Biochemist: The target is a response regulator receiver domain-containing protein from Paracoccaceae.

Target sequence: MSRLILIVEDEILVGLDLSEALHEAGFRTRLARDMFSALRIALEDTVDLATMDVNLAHDTDGVETAIRLRQAHDVPSVFVSASLDGKTRERAQASGPVGFLDKPVATQQLVGVVTRYLAQADAAGPRA

Starting antibody Fv, each chain numbered sequentially: VH: QVQLKESGPGLVAPSQSLSITCTVSGLSISDEWFNWVRQPPGKGLEWLGMIVNKGKTVYNSTLKSRLSISKDNSKSQIFLKMNSLQTIDDARYYCVREDVDLFLLQYWGQGTLVTVSA VL: QAVVTQESALTTSPGETVTLTCRSSTGAVSSRYLVNWVQEKPDHLFTGLIGAYNKRAPGVPARFSGSLIGDKAALTITGAQTEDEAIYFCALDDLLYAVFGGGTKLTVL

In silico complex, binder last:
């Protein structure tokens, strides 16, 4: 079964562009526009990795979302943000981030980060 | 019209196990989220846990070691099992359907009273 | 972990506006929570009124509204009616844990 990538992004067109690129790379995707929609998806499905915008709809915080996804569901996040300052990057460390990418991100760069991470996870083998 | 009916044992001896069945009509339980909530006599409400549409469960962390929630979609039933009951577990136990679009504990059964005594 | 605090009792009159509040011991009640408001009427009749702090369920009268005011969640009944006499619970829900307040007994005289 192909890996599921959760795209957490409040801008619909950005989310759809990321989804198309990830589908072309052989991943399944689901899109969430705010924190609770993301957490609902992680309760309903097995999510392998999230792409995470720092600023989300309904005043929800992408860093907080990533922390909750890691703590409750062991879902890692790659952050995608227009400007990622040092304080935000420091807060994000609590989520154990896969990486940080600045917007505008080339979709090939995002797909590469996702693919490299999941290949490394497969090579590490089953967890005890 | 959605209806939830809890069925339980009434009396349970200390240290024994509790099993409650919630029978649902008026909707398919395979697409829905359900919660268990209890109310001790003269006290407020305590959330016990939930089961989502695909069967994943989440439990109240203080009770997690004693709780099990499951369901049988073909019978339209949700189950609560609780081990090692003591008198502090005296309560009315409710099955609650959650509306996932509103994130609301919307429809409640009338509950079933459970008393722990010898 | 959080303790959720509500007024134990409030009294109002038909036609008046009354506001019930819901406070958390762990900080401000904000958009970090999916606030629920639930009504209990006699014989253990529970009905969910408001989800996601401000979203009214279908069939709930428009006089019920939910909001965030300062550091609290609030349920406002605009033009209270005698049938609104009930116990009202709030719950703070983050999809991993839900905590109920102690309930507010609303009397409509």
């Amino acid at each position: 079964m192909s890996r599921l990538i959760l795209i957490v992004e409040d801008e619909i067109l950005v989310g759809l562009d990321l989804s198309e690129a990830l589908h072309e790379a052989g991943f399944r995707t689901r899109l969430a526009r705010d924190m609770f929609s993301a957490l609902r998806i992680a309760l309903e499905d097995t999510v392998d990795l999230a792409t995470m915008d720092v600023n989300l709809a309904h005043d929800t915080d992408g860093v907080e979302t990533a922390i909750r996804l890691r703590q409750a569901h062991d879902v890692p996040s790659v952050f995608v943000s227009a400007s990622l300052d040092g304080k935000t990057r420091e807060r994000a460390q609590a989520s154990g981030p896969v990486g940080f990418l600045d917007k505008p991100v080339a979709t090939q760069q995002l797909v590469g980060v996702v693919t490299r991470y999941l290949a490394q996870a497969d090579a590490a083998g089953p967890r005890a | 019209q959605v209806q939830l009916k809890e069925s339980g044992p009434g009396l349970v001896a200390p240290s024994q196990s509790l099993s409650i069945t919630c029978t649902v009509s008026g909707l398919s339980i395979s697409d829905e989220w359900f919660n268990w909530v209890r109310q001790p006599p003269g006290k407020g409400l305590e959330w016990l846990g939930m089961i989502v549409n695909k069967g994943k469960t989440v439990y109240n962390s203080t009770l997690k070691s004693r709780l099990s929630i499951s369901k049988d979609n073909s019978k339209s039933q949700i189950f609560l099992k609780m081990n090692s009951l003591q008198t502090i577990d005296d309560a009315r136990y409710y099955c609650v359907r959650e509306d996932v679009d509103l994130f609301l504990l919307q429809y409640w059964g009338q509950g079933t009273l459970v008393t722990v005594s010898a | 972990q959080a303790v959720v605090t509500q007024e134990s009792a409030l009294t109002t009159s038909p036609g008046e506006t009354v506001t019930l509040t819901c406070r958390s011991s762990t900080g401000a009640v904000s958009s970090r929570y999916l606030v629920n408001w639930v009504q209990e009427k006699p014989d253990h009749l529970f009905t969910g009124l408001i989800g996601a702090y401000n979203k009214r369920a279908p069939g709930v009268p428009a006089r019920f509204s939910g909001s965030l005011i300062g550091d609290k969640a609030a349920l406002t009944i605009t033009g209270a009616q005698t049938e609104d006499e009930a116990i009202y619970f709030c719950a703070l829900d983050d999809l991993l844990y839900a905590v109920f307040g102690g309930g507010t007994k609303l009397t409509v005289l």

Structural biologist: All structures and effects on binding here are computational predictions, not measurements.

Biochemist: What happens with VH K54Y and VL Y33D?

Structural biologist: VH K54, in CDR-H2, forms a salt bridge with target D45, while VL Y33, in CDR-L1, grazes target F36. The step is predicted to impair binding severely. No reliable pose emerges, though losing the charge pair may contribute. The start remains the reference.

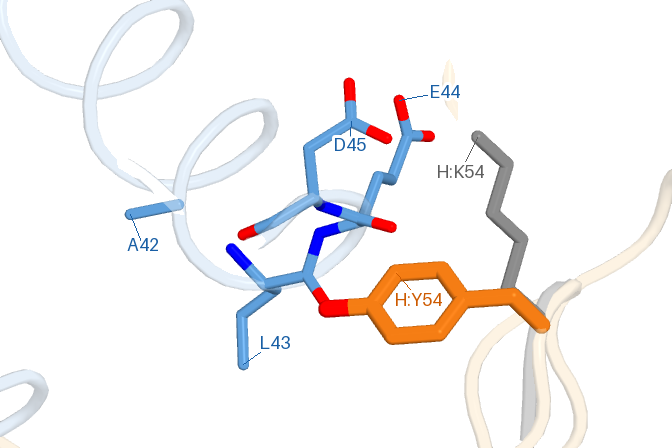
VH K54Y overlaid on the reference pose near target E44 and D45, with the old side chain gray, the new orange and the target blue. Throughout, dashed lines are the polar contacts of just the one model drawn; some don't hold up in repeat predictions, and the text doesn't count them.

Biochemist: And VL S31N with VL Y53F?

Structural biologist: VL S31 brushes target F36, H58, D59 and T60; VL Y53, in CDR-L2, has no stable contact. Predicted binding improves greatly, making this the reference. VL N31 hydrogen-bonds to target D59's backbone, and VL F53 packs against target D34, F36 and H58, although VL L95 loses target L43. The longer amide probably reaches the loop better, and shedding the hydroxyl may ease the ring's burial.

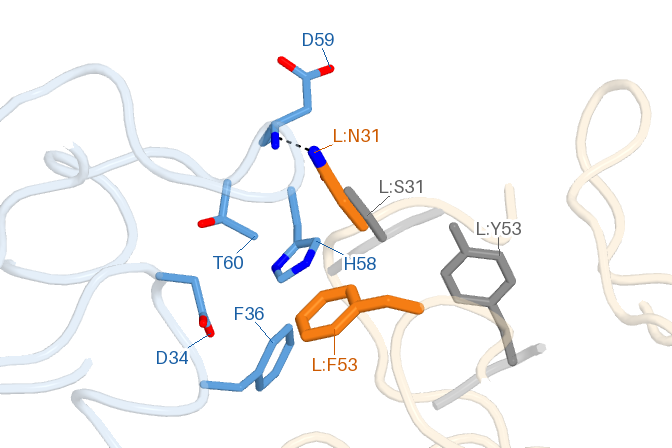
VL S31N and Y53F with target D34, F36, H58 and D59.

Biochemist: What about VH K56V, VH V58W and VL L96R?

Structural biologist: VH K56 lies against target L43 and hydrogen-bonds to target H73. VH V58 skims target L43, and VL L96, in CDR-L3, contacts target A72. The trio is predicted to impair binding sharply and is dropped. The pose is uncertain, but losing a hydrogen-bond donor or charging a nonpolar contact could be costly.

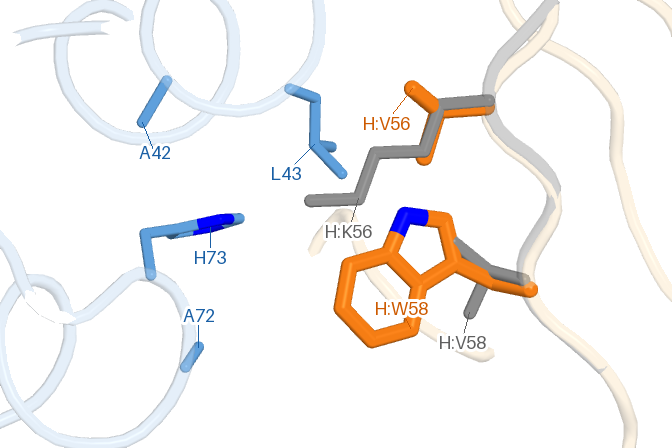
VH K56V and V58W overlaid on the reference pose near target L43 and H73.

Biochemist: How do VH V52M and VL R32P fare?

Structural biologist: VH V52 rests on target L43. VL R32 pairs with target E64 and makes a backbone hydrogen bond with target R68, despite their like charges. Binding is predicted to be heavily impaired, so the reference stays. There is no dependable pose; proline removes the charge and might distort CDR-L1.

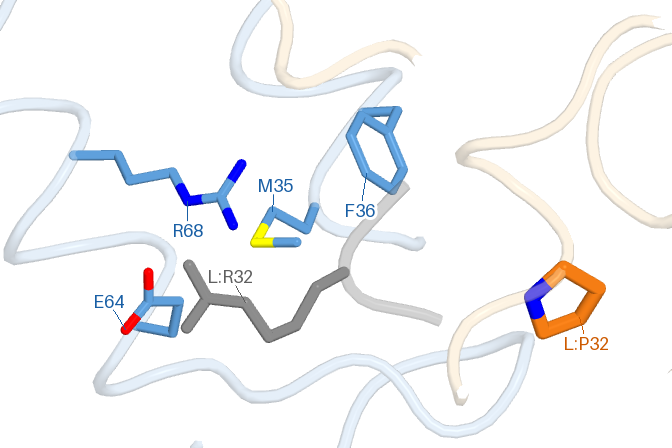
VL R32P overlaid on the reference pose near target E64 and R68.

Biochemist: Suppose we take VH F103L, VL R32N and VL L34I?

Structural biologist: VH F103, in CDR-H3, packs against target F36 and R40, VL L34 touches target F36, and VL R32 bridges to target E64. These mutations are predicted to impair binding and are discarded. VL I34 keeps its contact, but VH L103 only grazes its partners, and VL N32 retains just the backbone bond to target R68. Thinner packing and the missing salt bridge are both plausible causes.

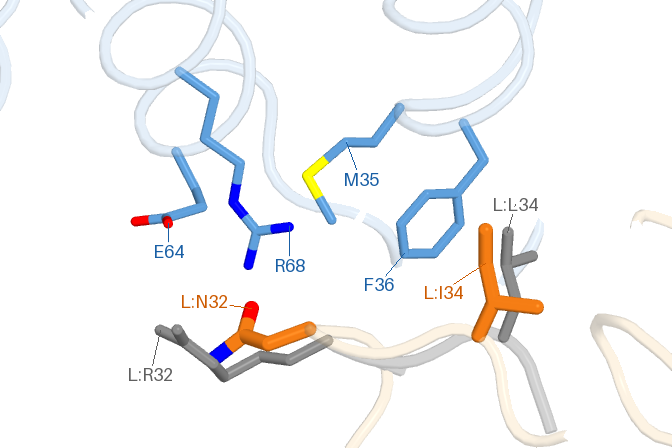
VL R32N and L34I with target F36, E64 and R68.

Biochemist: What of VH V100W, VL R32E and VL F53Y?

Structural biologist: VH V100 has a backbone hydrogen bond with target R40, VL R32 pairs with target E64, and VL F53 sits against target D34, F36 and H58. The step is predicted to impair binding greatly and is rejected. VH W100 adds packing on target R40, but VL E32 faces target E64, probably repelling it, and VL Y53 merely brushes target H58.

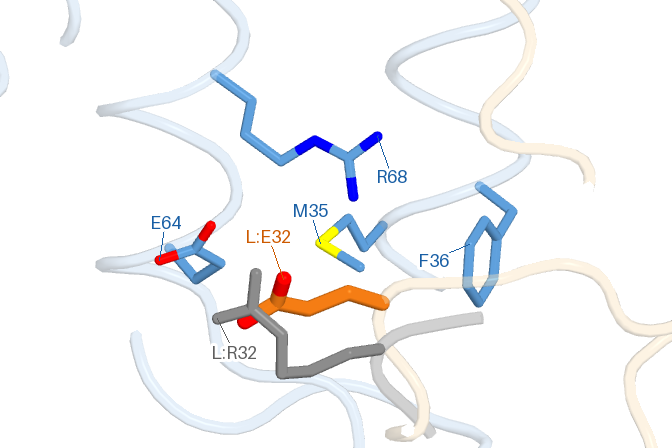
VL R32E with target E64 and R68.

Biochemist: And VH N53P with VL D94N?

Structural biologist: VH N53 contacts target E44; VL D94 lightly touches target F36 and R68. Predicted binding is badly impaired, leaving the reference unchanged. VL N94 gains packing and a backbone hydrogen bond with target R68, but VH P53 disengages. The VL R32 salt bridge and VL F53's contact with target D34 also disappear, and these losses apparently outweigh the gain.

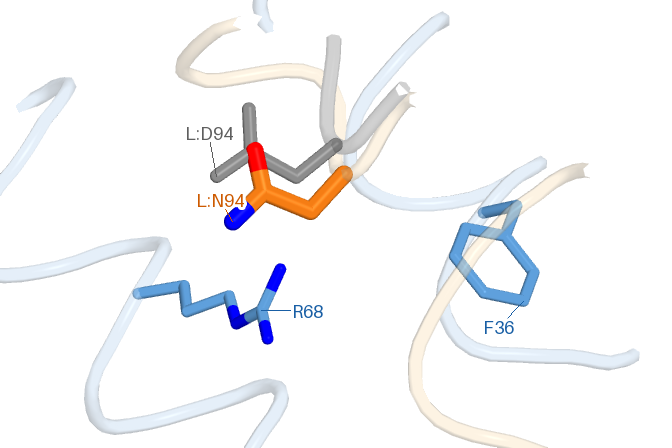
VL D94N with target F36 and R68.

Biochemist: What do VH K56R, VH F103Y and VL L96F do?

Structural biologist: The original residues meet target L43 and H73, F36 and R40, and A72, respectively. The mutations are predicted to impair binding substantially, so none is kept. VH R56 hydrogen-bonds to target T46 and the backbones of target A42 and D45, while both new rings keep their positions' contacts. The contacts don't explain the drop.

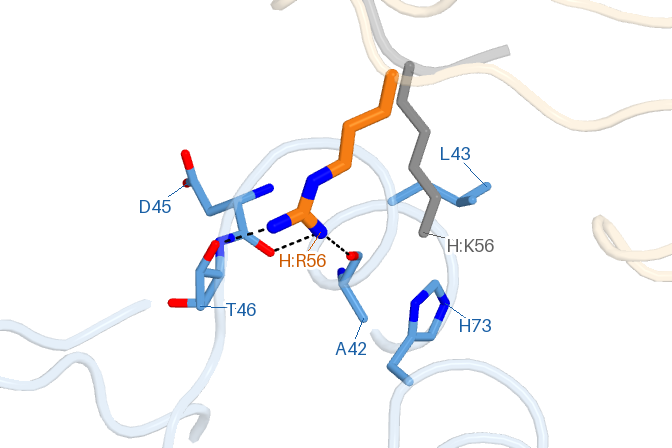
VH K56R with target A42, D45 and T46.

Biochemist: How about VL Y33G, D94G and L95M?

Structural biologist: VL Y33 and D94 graze target F36, the latter also target R68, and VL L95 nestles against target F36, L39 and R40. Binding is predicted to be strongly impaired, and the reference stands. No convincing pose forms; two glycines might loosen the loops around target F36.

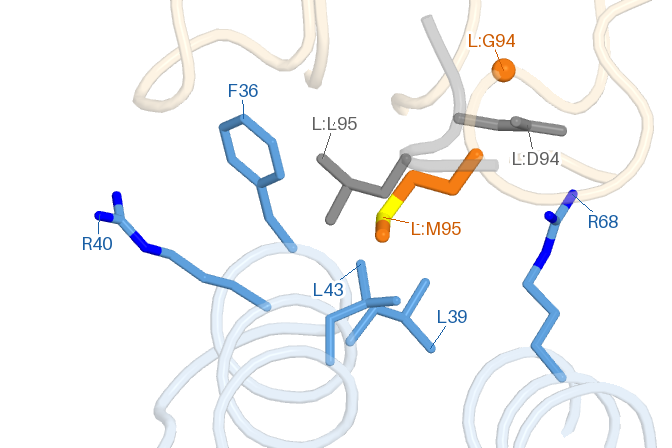
VL L95M and D94G with target F36, L39, R40 and R68.

Biochemist: And VH F103T, VL F53V and VL L96F?

Structural biologist: Both existing phenylalanines flank target F36, while VL L96 touches target A72. This step is predicted to impair binding drastically and is set aside. VH T103 trades its packing for a hydrogen bond to target R40, VL V53 loses contact, and VL F96 stays on target A72. VH K56 gains a backbone bond to target A42, but VH W33 and N53 lose interactions with target E44. The smaller side chains probably leave target F36 poorly covered.

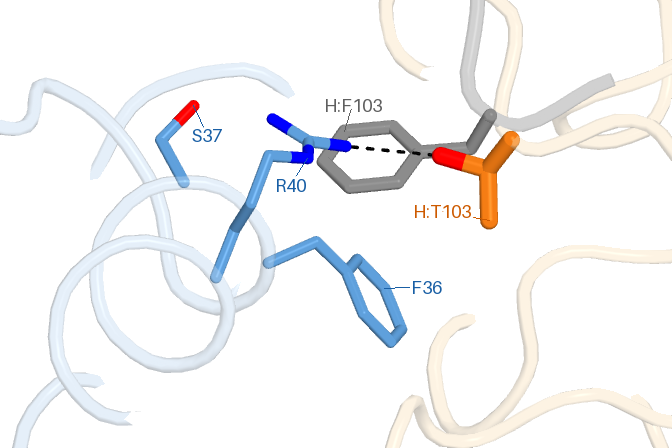
VH F103T with target F36 and R40.

Biochemist: What follows from VH D101E, VH F103L and VL N31D?

Structural biologist: VH D101 forms a salt bridge with target R40, VH F103 covers target F36 and R40, and VL N31 bonds to target D59's backbone. Predicted binding is severely impaired, so the reference holds. The pose is unreliable, though aspartate lacks asparagine's donor and would bring negative charge near target D59.

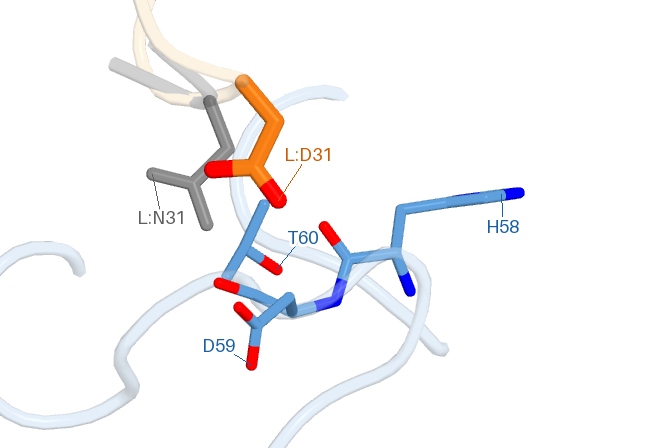
VL N31D overlaid on the reference pose near target H58, D59 and T60.

Biochemist: What about VH K56R, VL S30T and VL L34I?

Structural biologist: VH K56 meets target L43 and H73, VL S30 has no lasting contact, and VL L34 touches target F36. Together they are predicted to improve binding, giving a new reference. VH R56 keeps both contacts and adds a hydrogen bond to target A42's backbone; the VL contacts are unchanged. Arginine's extra donors may help, but VH K56R and VL L34I each appeared in losing steps, so the accompanying mutations matter.

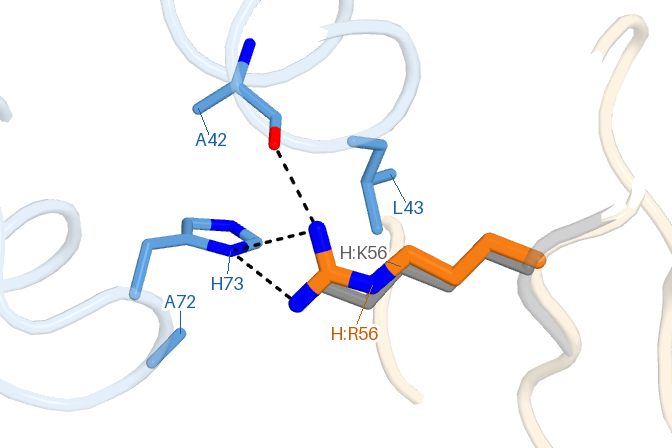
VH K56R with target A42, L43 and H73.

Biochemist: And VH F103W, VL I34L and VL F53L?

Structural biologist: All three current residues pack against target F36, with VH F103 also reaching target R40, and VL F53 target D34, H58 and T60. The combination is predicted to impair binding greatly and is dropped. VH W103 and VL L34 keep their contacts, and VL L95 regains target L43, but VL L53 disengages. Leucine probably cannot replace the flat ring there.

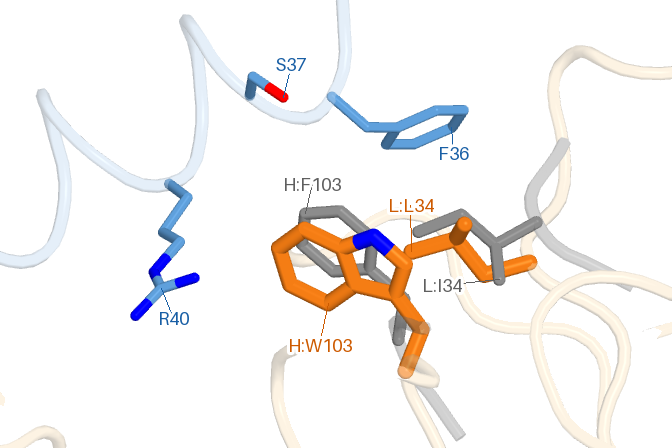
VH F103W and VL I34L with target F36 and R40.

Biochemist: How do VH N53P, VH V100T and VL D94N compare?

Structural biologist: The existing residues contact target E44, R40 and, faintly, R68, respectively. Binding is predicted to be impaired, so the reference stays. VH P53 only skims target E44, and VH T100 loses contact. VL N94 gains a backbone bond with target R68, whereas target R40 switches its salt bridge from VH D101 to VH E98 and picks up VL L95. Proline may suit CDR-H2 poorly, though it always comes with VL D94N.

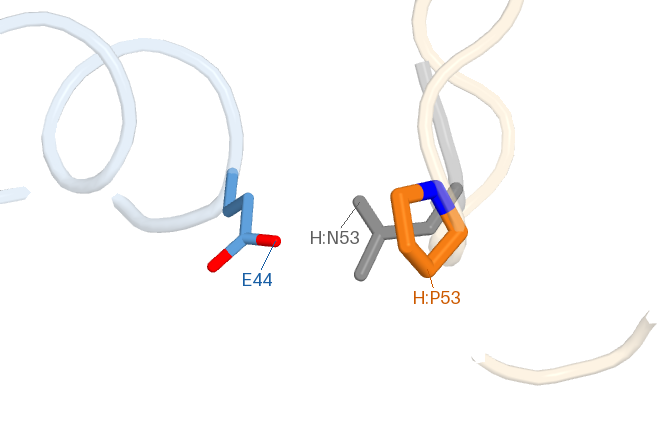
VH N53P with target E44.

Biochemist: What about VH V100T, VL Y33I and VL K55S?

Structural biologist: VH V100 rests on target R40, while VL Y33 and K55 graze target F36 and H58, respectively. The step is predicted to improve binding and becomes the reference. VH T100 and VL I33 keep those contacts; VL S55 has none. VH R56 gains a bond to target D45's backbone but loses packing on target L43, VL R32 gains target M35, and VH D101's salt bridge goes. The interface seems to resettle, with no single mutation clearly responsible.

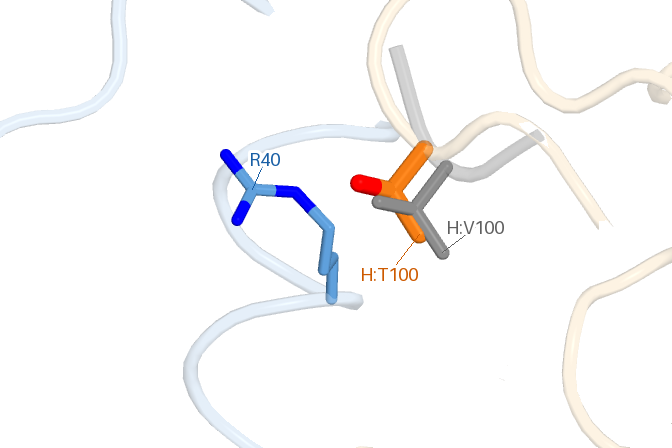
VH V100T with target R40.

Biochemist: Which design is best overall?

Structural biologist: This latest reference, with a confidently modelled interface and predicted binding far better than the start's. It carries VH K56R and V100T, plus VL S30T, S31N, Y33I, L34I, Y53F and K55S.

Final sequence: VH: QVQLKESGPGLVAPSQSLSITCTVSGLSISDEWFNWVRQPPGKGLEWLGMIVNKGRTVYNSTLKSRLSISKDNSKSQIFLKMNSLQTIDDARYYCVREDTDLFLLQYWGQGTLVTVSA VL: QAVVTQESALTTSPGETVTLTCRSSTGAVTNRIIVNWVQEKPDHLFTGLIGAFNSRAPGVPARFSGSLIGDKAALTITGAQTEDEAIYFCALDDLLYAVFGGGTKLTVL

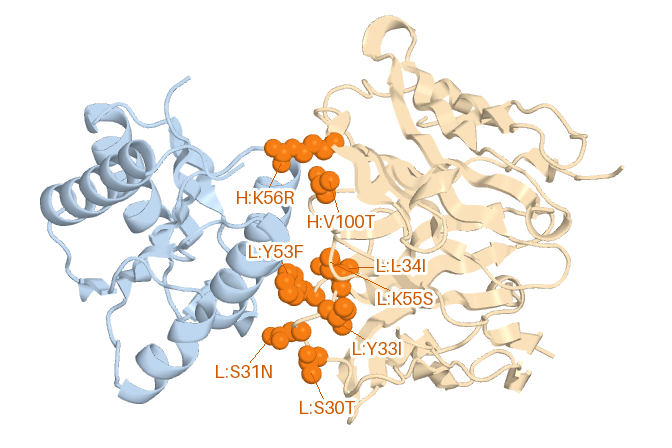
The final complex, target pale blue and binder pale orange, with side chains differing from the start as orange spheres.

Biochemist: So what does this target want?

Structural biologist: The predictions favor surrounding helical target F36 with phenylalanines at VH 103 and VL 53 and aliphatic residues at VL 34 and 95, with VL L96 on target A72. VH W33 covers target R40, L43 and E44, helped by VH N53 and T100. Around that core, they favor donors for the target backbone: VL N31 for H58 and D59, and VH R56 for A42, L43 and D45. They also favor keeping VH K54 opposite target D45 and VL R32 beside target E64 and R68, though the best design lacks the salt bridges to target E64 and R40.

They disfavor replacing either phenylalanine, acids at VL 31 to 33, and proline or glycine at the loop positions tried. Since mutations always came in groups, these preferences remain inferences.